Q: A tyrosine on a strand of the target, a PqqD family protein from Parvimonas, lies against a 91-residue minibinder.

Target sequence: MNDIAFIKPQSFLSWQILEDRVIIKNEKDQSYFEFKDTGFEIIRMILCEEVNIRLIVDRISKIYNVDFNVLLSDVEEFLSNLIKDKLVYI

Starting binder: SNATRNAETFKSKDPSKFNLALLDGDDSAIIIIQRPGEPLNVIPLEKPSEEVRRLKRELREAVEAGDEERADELAEELVEAAEEQAAEEAQ

Structure prediction before any mutation:
Amino acid sequence: MNDIAFIKPQSFLSWQILEDRVIIKNEKDQSYFEFKDTGFEIIRMILCEEVNIRLIVDRISKIYNVDFNVLLSDVEEFLSNLIKDKLVYI
Amino acid sequence: SNATRNAETFKSKDPSKFNLALLDGDDSAIIIIQRPGEPLNVIPLEKPSEEVRRLKRELREAVEAGDEERADELAEELVEAAEEQAAEEAQ
């Protein structure tokens, strides 16, 4: 995955950011998503900022004591699932 | 992702009103209200009251019976009850 490309939310989302989670509705297929914990932090960055994979991994790695390459792999998998669910694009 | 959920949705007979989506957890509920042209209004309840649970059950029954007028009335009552519970919990 290109780690310097920006990750952008799809234009057909409706969402609400709460204190400890994000609720997203995909308006094309009427599906609903709830993101908590690490997924909450990643999604909040994507919705509120212009971020790439490297910046996401860098910020999350400072919170957790996890090897950068292991975290990068986990974040790439998470983002791949967001793309499959039609929530984001690169 | 472990975040995907199937919501129960209820559409008002009057398209100018609101739609509901209900996301249930173990002992929790999230009530999502969407009015035309407005952002989602999300009401998380950690432990829905007996009234909220009863109204949700009755709404489901009215929808299954095709009783659209009763379903609309119950949806409005459910929103009101959820908002009241959320306000009490914020005190």
């Amino acid at each position: 995955m290109n780690d310097i490309a920006f990750i952008k939310p799809q234009s057909f989302l409706s969402w609400q950011i709460l204190e400890d989670r994000v609720i997203i509705k995909n308006e094309k297929d009427q599906s609903y998503f709830e993101f908590k914990d690490t997924g909450f932090e990643i999604i909040r960055m994507i919705l509120c900022e212009e971020v790439n994979i490297r910046l996401i991994v860098d910020r999350i790695s400072k919170i957790y004591n996890v090897d950068f390459n292991v975290l990068l792999s986990d974040v790439e998998e998470f983002l791949s699932n967001l793309i499959k669910d039609k929530l984001v694009y690169i | 992702s472990n975040a995907t959920r199937n919501a129960e949705t209820f559409k008002s007979k009057d398209p100018s009103k609101f739609n509901l989506a209900l996301l249930d957890g173990d002992d929790s509920a999230i009530i999502i209200i969407q009015r035309p042209g407005e952002p989602l209004n999300v009401i998380p309840l950690e432990k829905p009251s007996e009234e909220v649970r009863r109204l949700k059950r009755e709404l489901r029954e009215a929808v299954e019976a095709g009783d659209e007028e009763r379903a609309d009335e119950l949806a409005e009552e459910l929103v009101e009850a959820a908002e009241e519970q959320a306000a009490e919990e914020a005190q």

How do they meet?

A: Target Y32 touches binder A7, A21, L23 and I32. The binder's N-terminal loop makes backbone hydrogen bonds to target Y32 and E34, while binder Q34 hydrogen-bonds to target K25 and E27. Every structure and change in binding here is computed, not measured.

Q: What happens with the binder mutations S1Q, L22F and L23V?

A: The variant is predicted to bind more weakly. S1 grazes target F78, L22 has no steady contact, and L23 rests against target Y32. The variant has no reliable placement, so the cause is unclear.

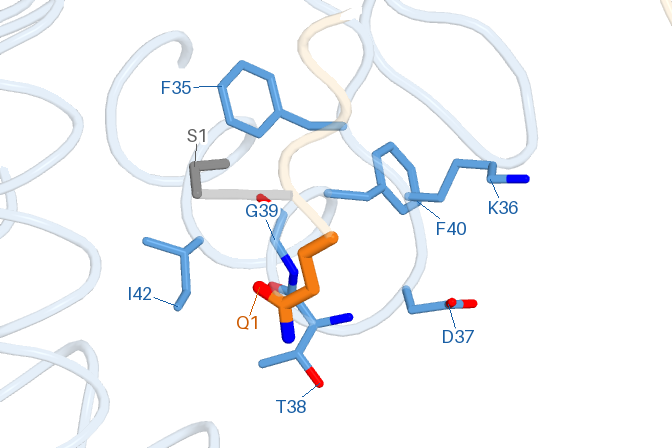
S1Q overlaid on the starting pose near target F35, T38 and G39, with the old side chain gray, the new orange and target residues blue. Dashes in these pictures mark polar contacts in a single prediction; the discussion ignores those that don't recur across predictions.

Q: And R5Q, I32P and L40Y?

A: Together they are expected to reduce affinity greatly, and the binding position becomes uncertain. Glutamine cannot keep R5's salt bridge to target E34, proline may distort the strand facing target Y32, and tyrosine may crowd L40's place beside target S14 and K25.

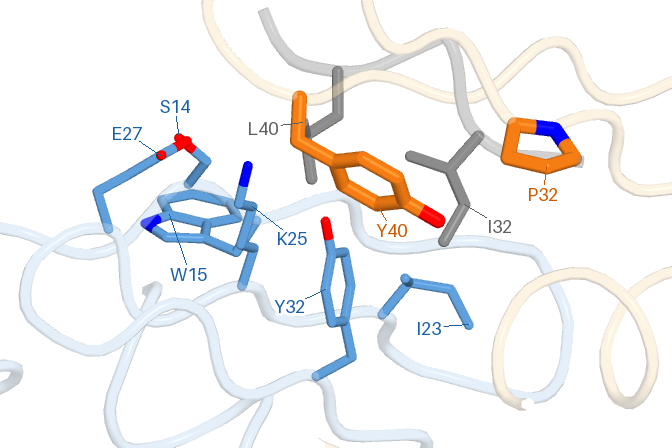
L40Y and I32P near target S14, K25 and Y32.

Q: What about N2Q?

A: It is predicted to be harmless, with no gain either. This loop asparagine has no steady partner, and the longer glutamine only brushes target E34. The starting design remains the current lead.

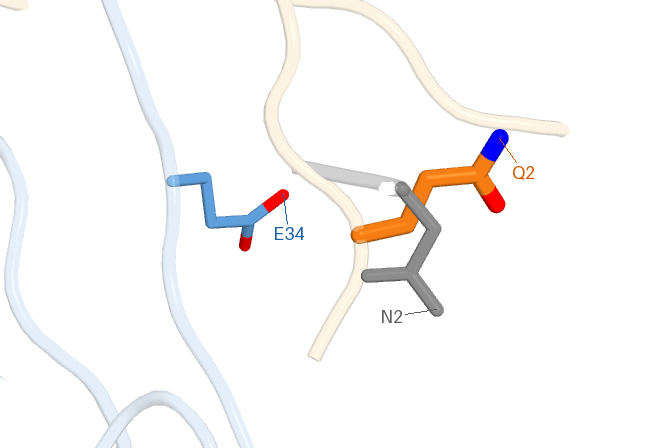
N2Q beside target E34.

Q: How do S1Q and L20V fare?

A: The pair is predicted to diminish binding. S1 hardly reaches the target, strand residue L20 has no stable contact, and the variant cannot be placed confidently. The contacts offer no explanation.

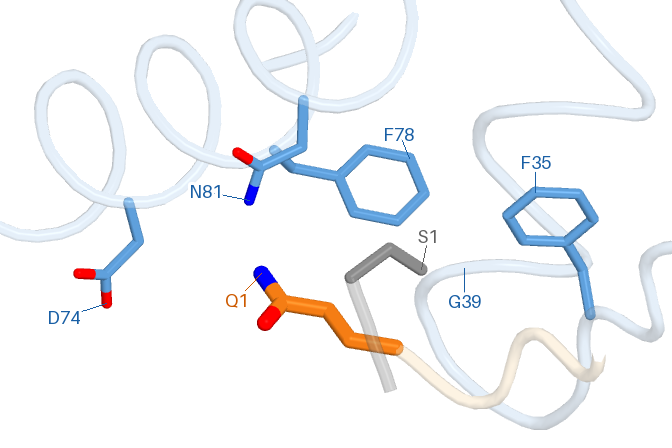
S1Q overlaid on the starting pose near target F35 and F78.

Q: What of A3E with I32R?

A: This variant is predicted to bind far more weakly, in no dependable position. A3 makes a backbone hydrogen bond to target E34, which a glutamate might repel. Arginine puts a charge where I32 gives target Y32 a nonpolar partner. Either could be responsible.

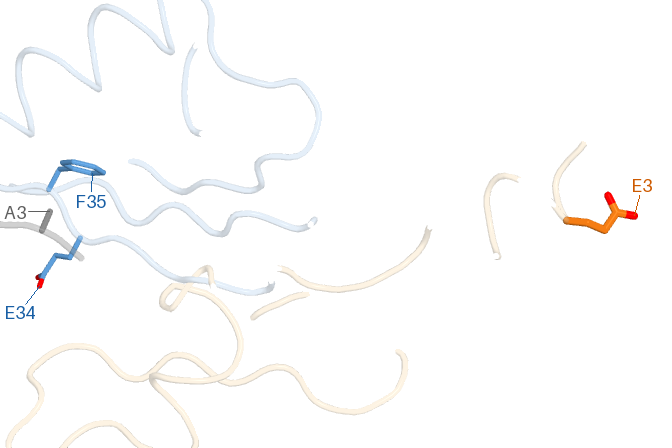
A3E overlaid on the starting pose beside target E34 and F35.

Q: And A3Y, N6I and K11E?

A: These are expected to enhance affinity, and the variant becomes the current lead. Y3 nestles among target F33, F35, F78, N81 and L82, hydrogen-bonding to D85 and the backbones of N81 and L82. Tyrosine suits such a pocket, offering a ring and a polar tip.

Binder positions 6 and 11, previously without steady contacts, now engage: I6 lies against target Y32 and bonds to its backbone, and E11 meets target Q30. Binder T4 takes over the backbone bond to target E34, while R5 trades its salt bridge for contact with target F33. The mutations share the credit.

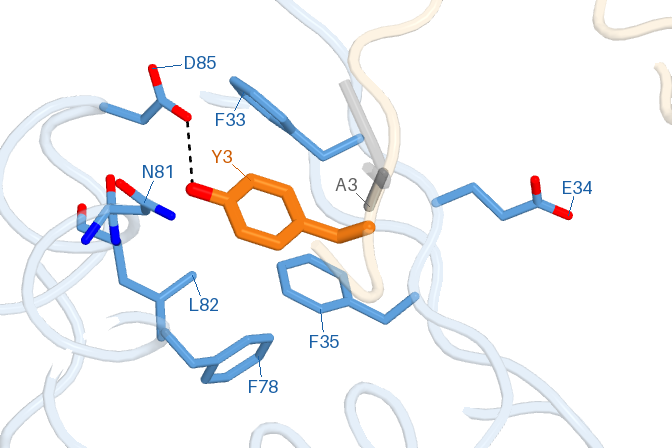
A3Y among target F33, F35, F78 and D85.

Q: What do T9L and L40K do?

A: They are predicted to be very harmful, leaving the placement unresolved. T9 touches target Y32, while L40 lies against target S14, W15 and K25. A lysine there could be repelled by K25, though T9L may also contribute.

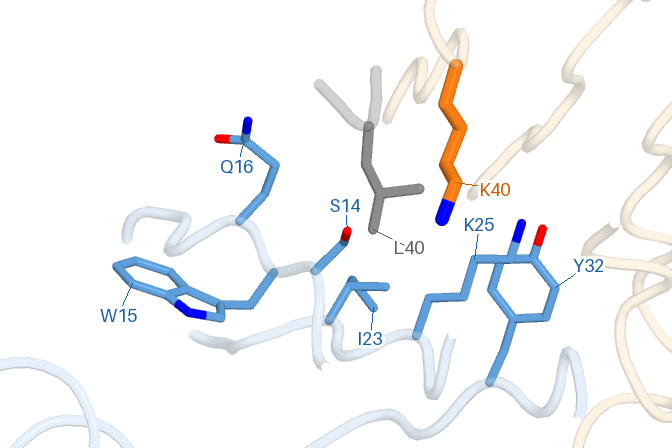
L40K overlaid on the lead's pose near target S14, W15 and K25.

Q: How about N2E, T4M and L23I?

A: Weaker binding is predicted, and the binder shifts. E2 loses N2's contacts, including a backbone bond to target K36, while I23 still touches target E34. M4 gives up the backbone bond to E34 and settles against target F33 and F35, which binder Y3 leaves. Methionine may be competing for the tyrosine's pocket.

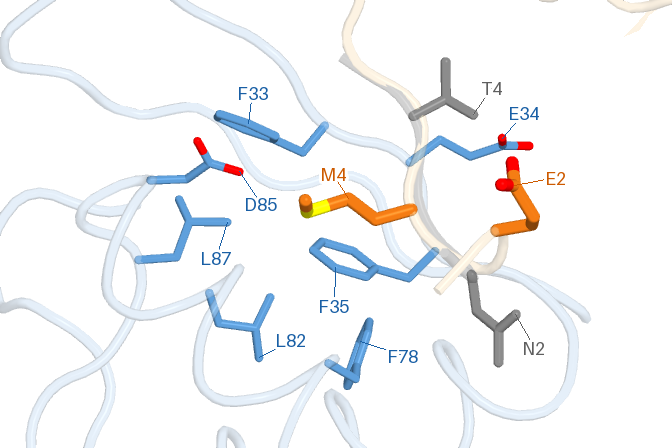
T4M and N2E near target F33, E34 and F35.

Q: And L23V with P44Q?

A: They are predicted to boost binding, giving a new current lead. V23 touches target E34 less than leucine does, and Q44 skims target L18, where proline has no steady contact. The benefit may be indirect: binder I6 gains contact with target F33 and E34, and binder Q34 bonds to target E27.

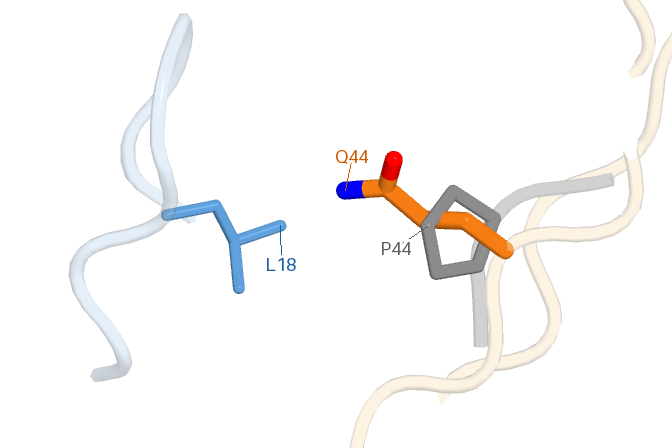
P44Q beside target L18.

Q: What follows from T4R, A21E and Q34Y?

A: A large drop in affinity is expected. R4 adds a salt bridge to target E34, and E21 still meets target Y32, but binder T9 loses that ring. Y34 keeps Q34's hydrogen bond to target E27 but not to K25. A charge beside the ring, or the lost bond, may outweigh the new bridge.

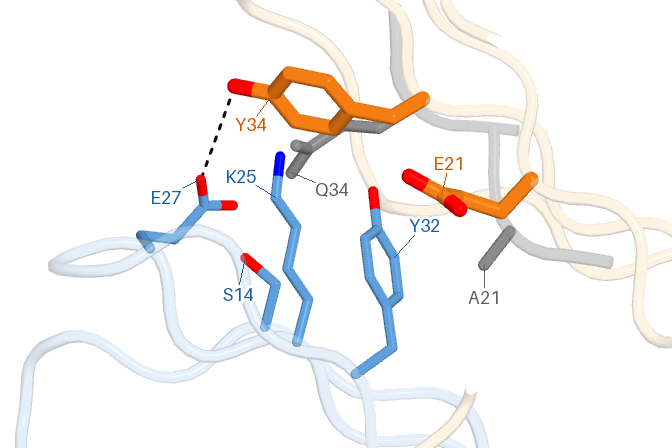
Q34Y and A21E near target K25, E27 and Y32.

Q: What about E11M alone?

A: It is predicted to be harmful. In the current lead, E11 forms a salt bridge with target K25. Methionine keeps the contact with target Q30 but cannot pair charges, and binder Q34 loses its bonds to target K25 and E27. The glutamate probably organizes this polar cluster.

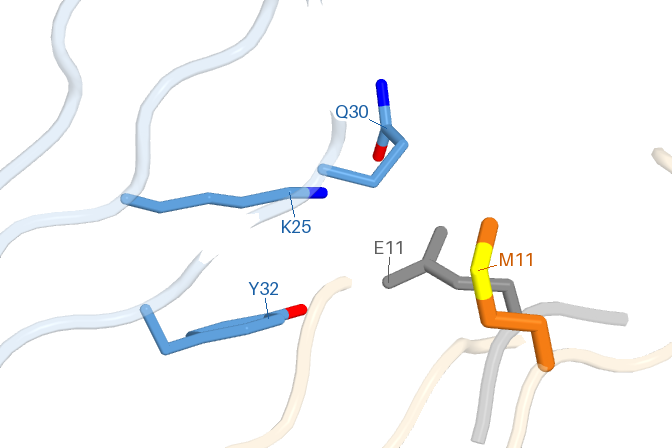
E11M near target K25, Q30 and Y32.

Q: And I30L?

A: This variant is predicted to bind more tightly and becomes the current lead. On its strand, I30 presses against target R21, whereas leucine only lightly touches target R21, I23 and E34. Binder L40 also loses contact with target K25. These contacts do not explain the gain.

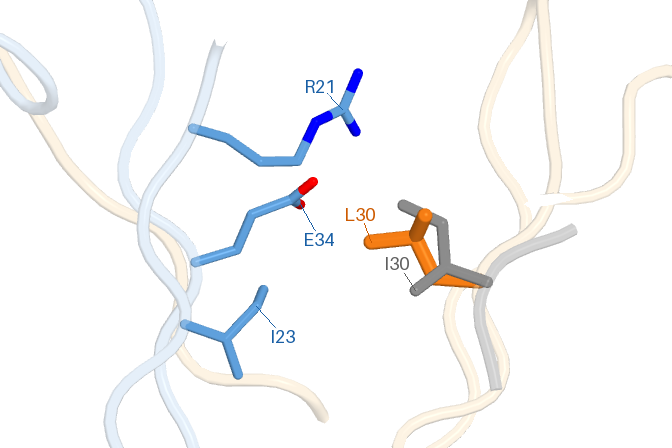
I30L near target R21, I23 and E34.

Q: How do Y3L and L30Y fare?

A: They are expected to reduce affinity sharply. L3 retains target F33 and F35 but loses F78, N81, L82 and the hydroxyl's hydrogen bonds. Y30 gains target L18, R21 and a bond to D20, yet binder E11 loses its contacts. The underfilled pocket is a plausible cause, though not isolated.

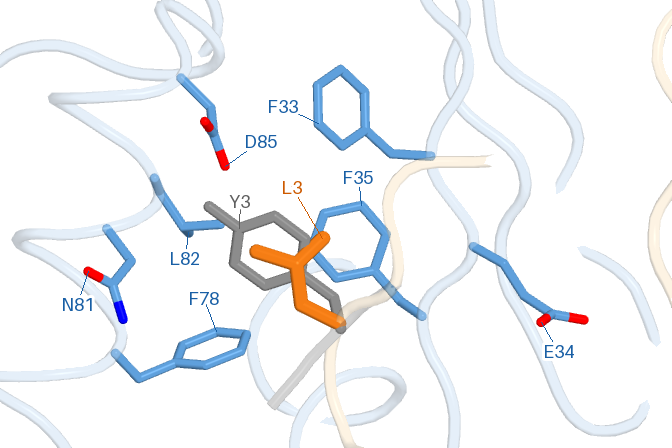
Y3L among target F33, F35, F78 and D85.

Q: What about I6F, L30S and Q34R?

A: Much weaker binding is predicted. F6 keeps target Y32 and E34 but loses F33, and S30 remains marginal. R34 replaces hydrogen bonds to target K25 and E27 with a positive charge near K25, so repulsion probably contributes.

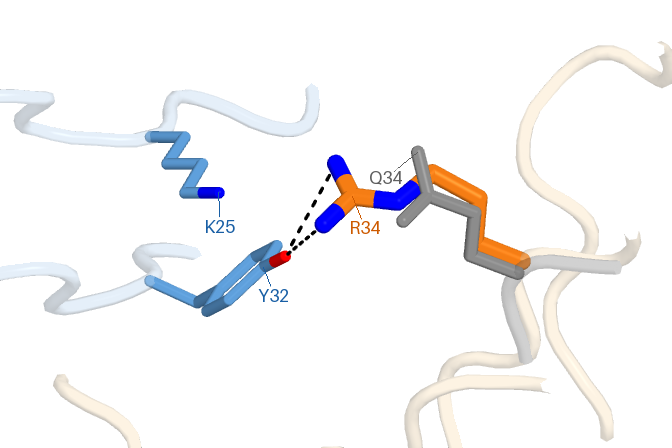
Q34R near target K25 and Y32, with the old binder overlaid on the new pose.

Q: And N19Y?

A: It is predicted to diminish binding severely. Strand residue N19 just grazes target K25 and Y32. The tyrosine leans on target Q30, and binder E11 loses its hold on target K25, Q30 and Y32. The ring apparently displaces the glutamate.

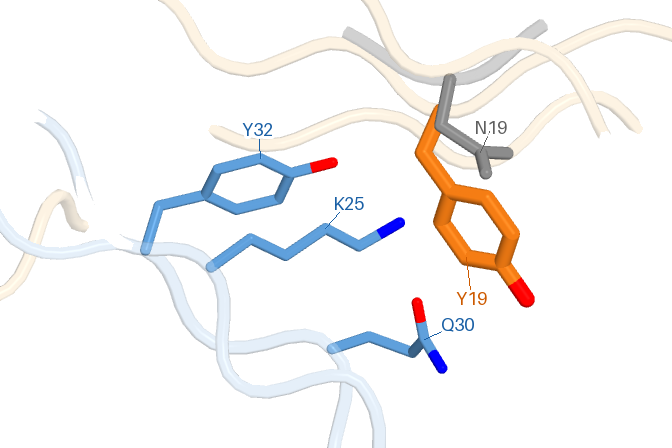
N19Y near target K25, Q30 and Y32.

Q: What do N2I and E11Q do?

A: The pair is predicted to be very harmful. I2 sits more snugly than asparagine against target G39 and F78. Neutral Q11, however, loses all steady contact, including the salt bridge to target K25. As with E11M, the missing charge is a likely cause.

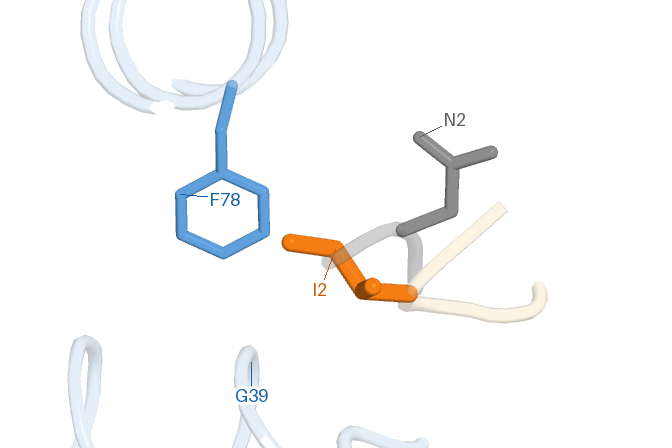
N2I beside target G39 and F78.

Q: How about Y3I with L30A?

A: This variant is predicted to bind much more weakly. I3 reaches target F33, F35 and F78 but loses the tyrosine's bonds to N81, L82 and D85, while A30 loses leucine's faint contacts. Nonpolar bulk alone seems insufficient at position 3, although both variants testing that also change position 30.

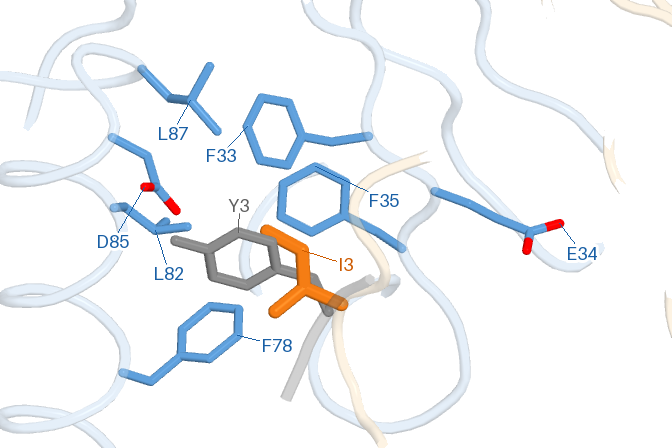
Y3I among target F33, F35, F78 and D85.

Q: And R5N?

A: Affinity is expected to fall steeply. Both side chains touch target F33, so the local contact does not explain it. Binder E11 loses its links to target K25 and Y32, and binder Q34 its bond to K25, suggesting that arginine helps position the loop.

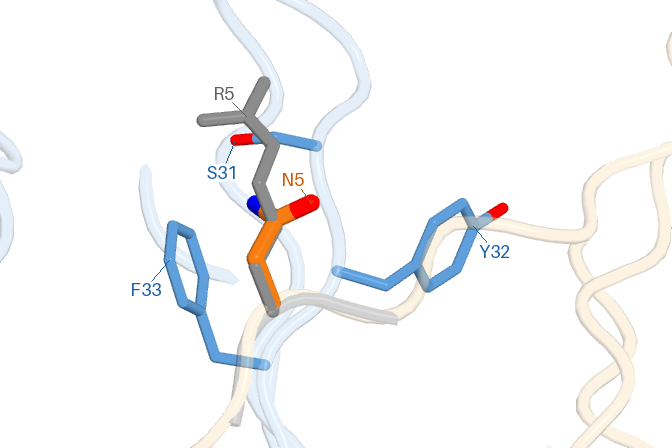
R5N near target S31, Y32 and F33.

Q: What about I6L?

A: It is predicted to diminish binding greatly. Leucine keeps the backbone bond to target Y32 and contact with Y32 and E34, but loses F33, as phenylalanine does. Binder E11 also disengages. Isoleucine's branch near the backbone may hold this stretch in a suitable extended shape.

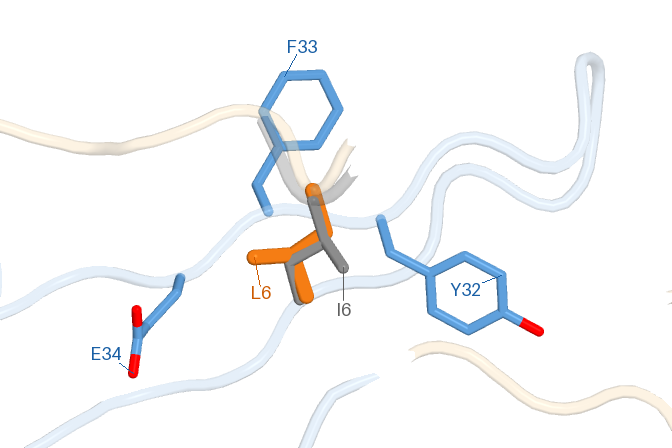
I6L beside target Y32, F33 and E34.

Q: Which design is best overall?

A: The one carrying A3Y, N6I, K11E, L23V, I30L and P44Q. It is predicted to bind far more tightly than the start, with a confidently modelled interface.

Final binder: SNYTRIAETFESKDPSKFNLALVDGDDSALIIIQRPGEPLNVIQLEKPSEEVRRLKRELREAVEAGDEERADELAEELVEAAEEQAAEEAQ

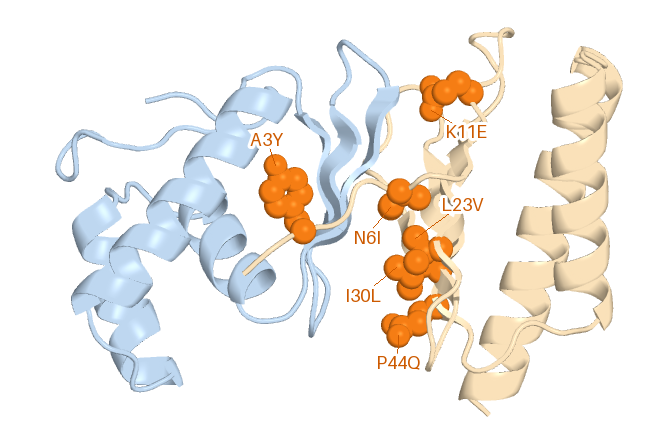
The final complex, with the target pale blue, the binder pale orange and changed side chains as orange spheres.

Q: What does this target want from a binder?

A: The predictions favor tyrosine at binder position 3, filling the pocket of target F33, F35 and F78 and bonding to N81, L82 and D85. They favor backbone pairing from binder positions 4 and 6 to target E34 and Y32, with arginine at 5 and isoleucine at 6. Target K25 is best met by glutamate at binder position 11 and glutamine at 34.

Uncharged binder T9, A21 and I32 surround target Y32, while binder L40 and V42 cover target S14, W15, Q16 and L18. Leucine at 30 is preferred to isoleucine, and V23 with Q44 is favored as a pair.

The predictions argue against positive charge near target K25, bulk at binder position 19, and swaps that loosen binder Y3 or E11, even when they add contacts elsewhere.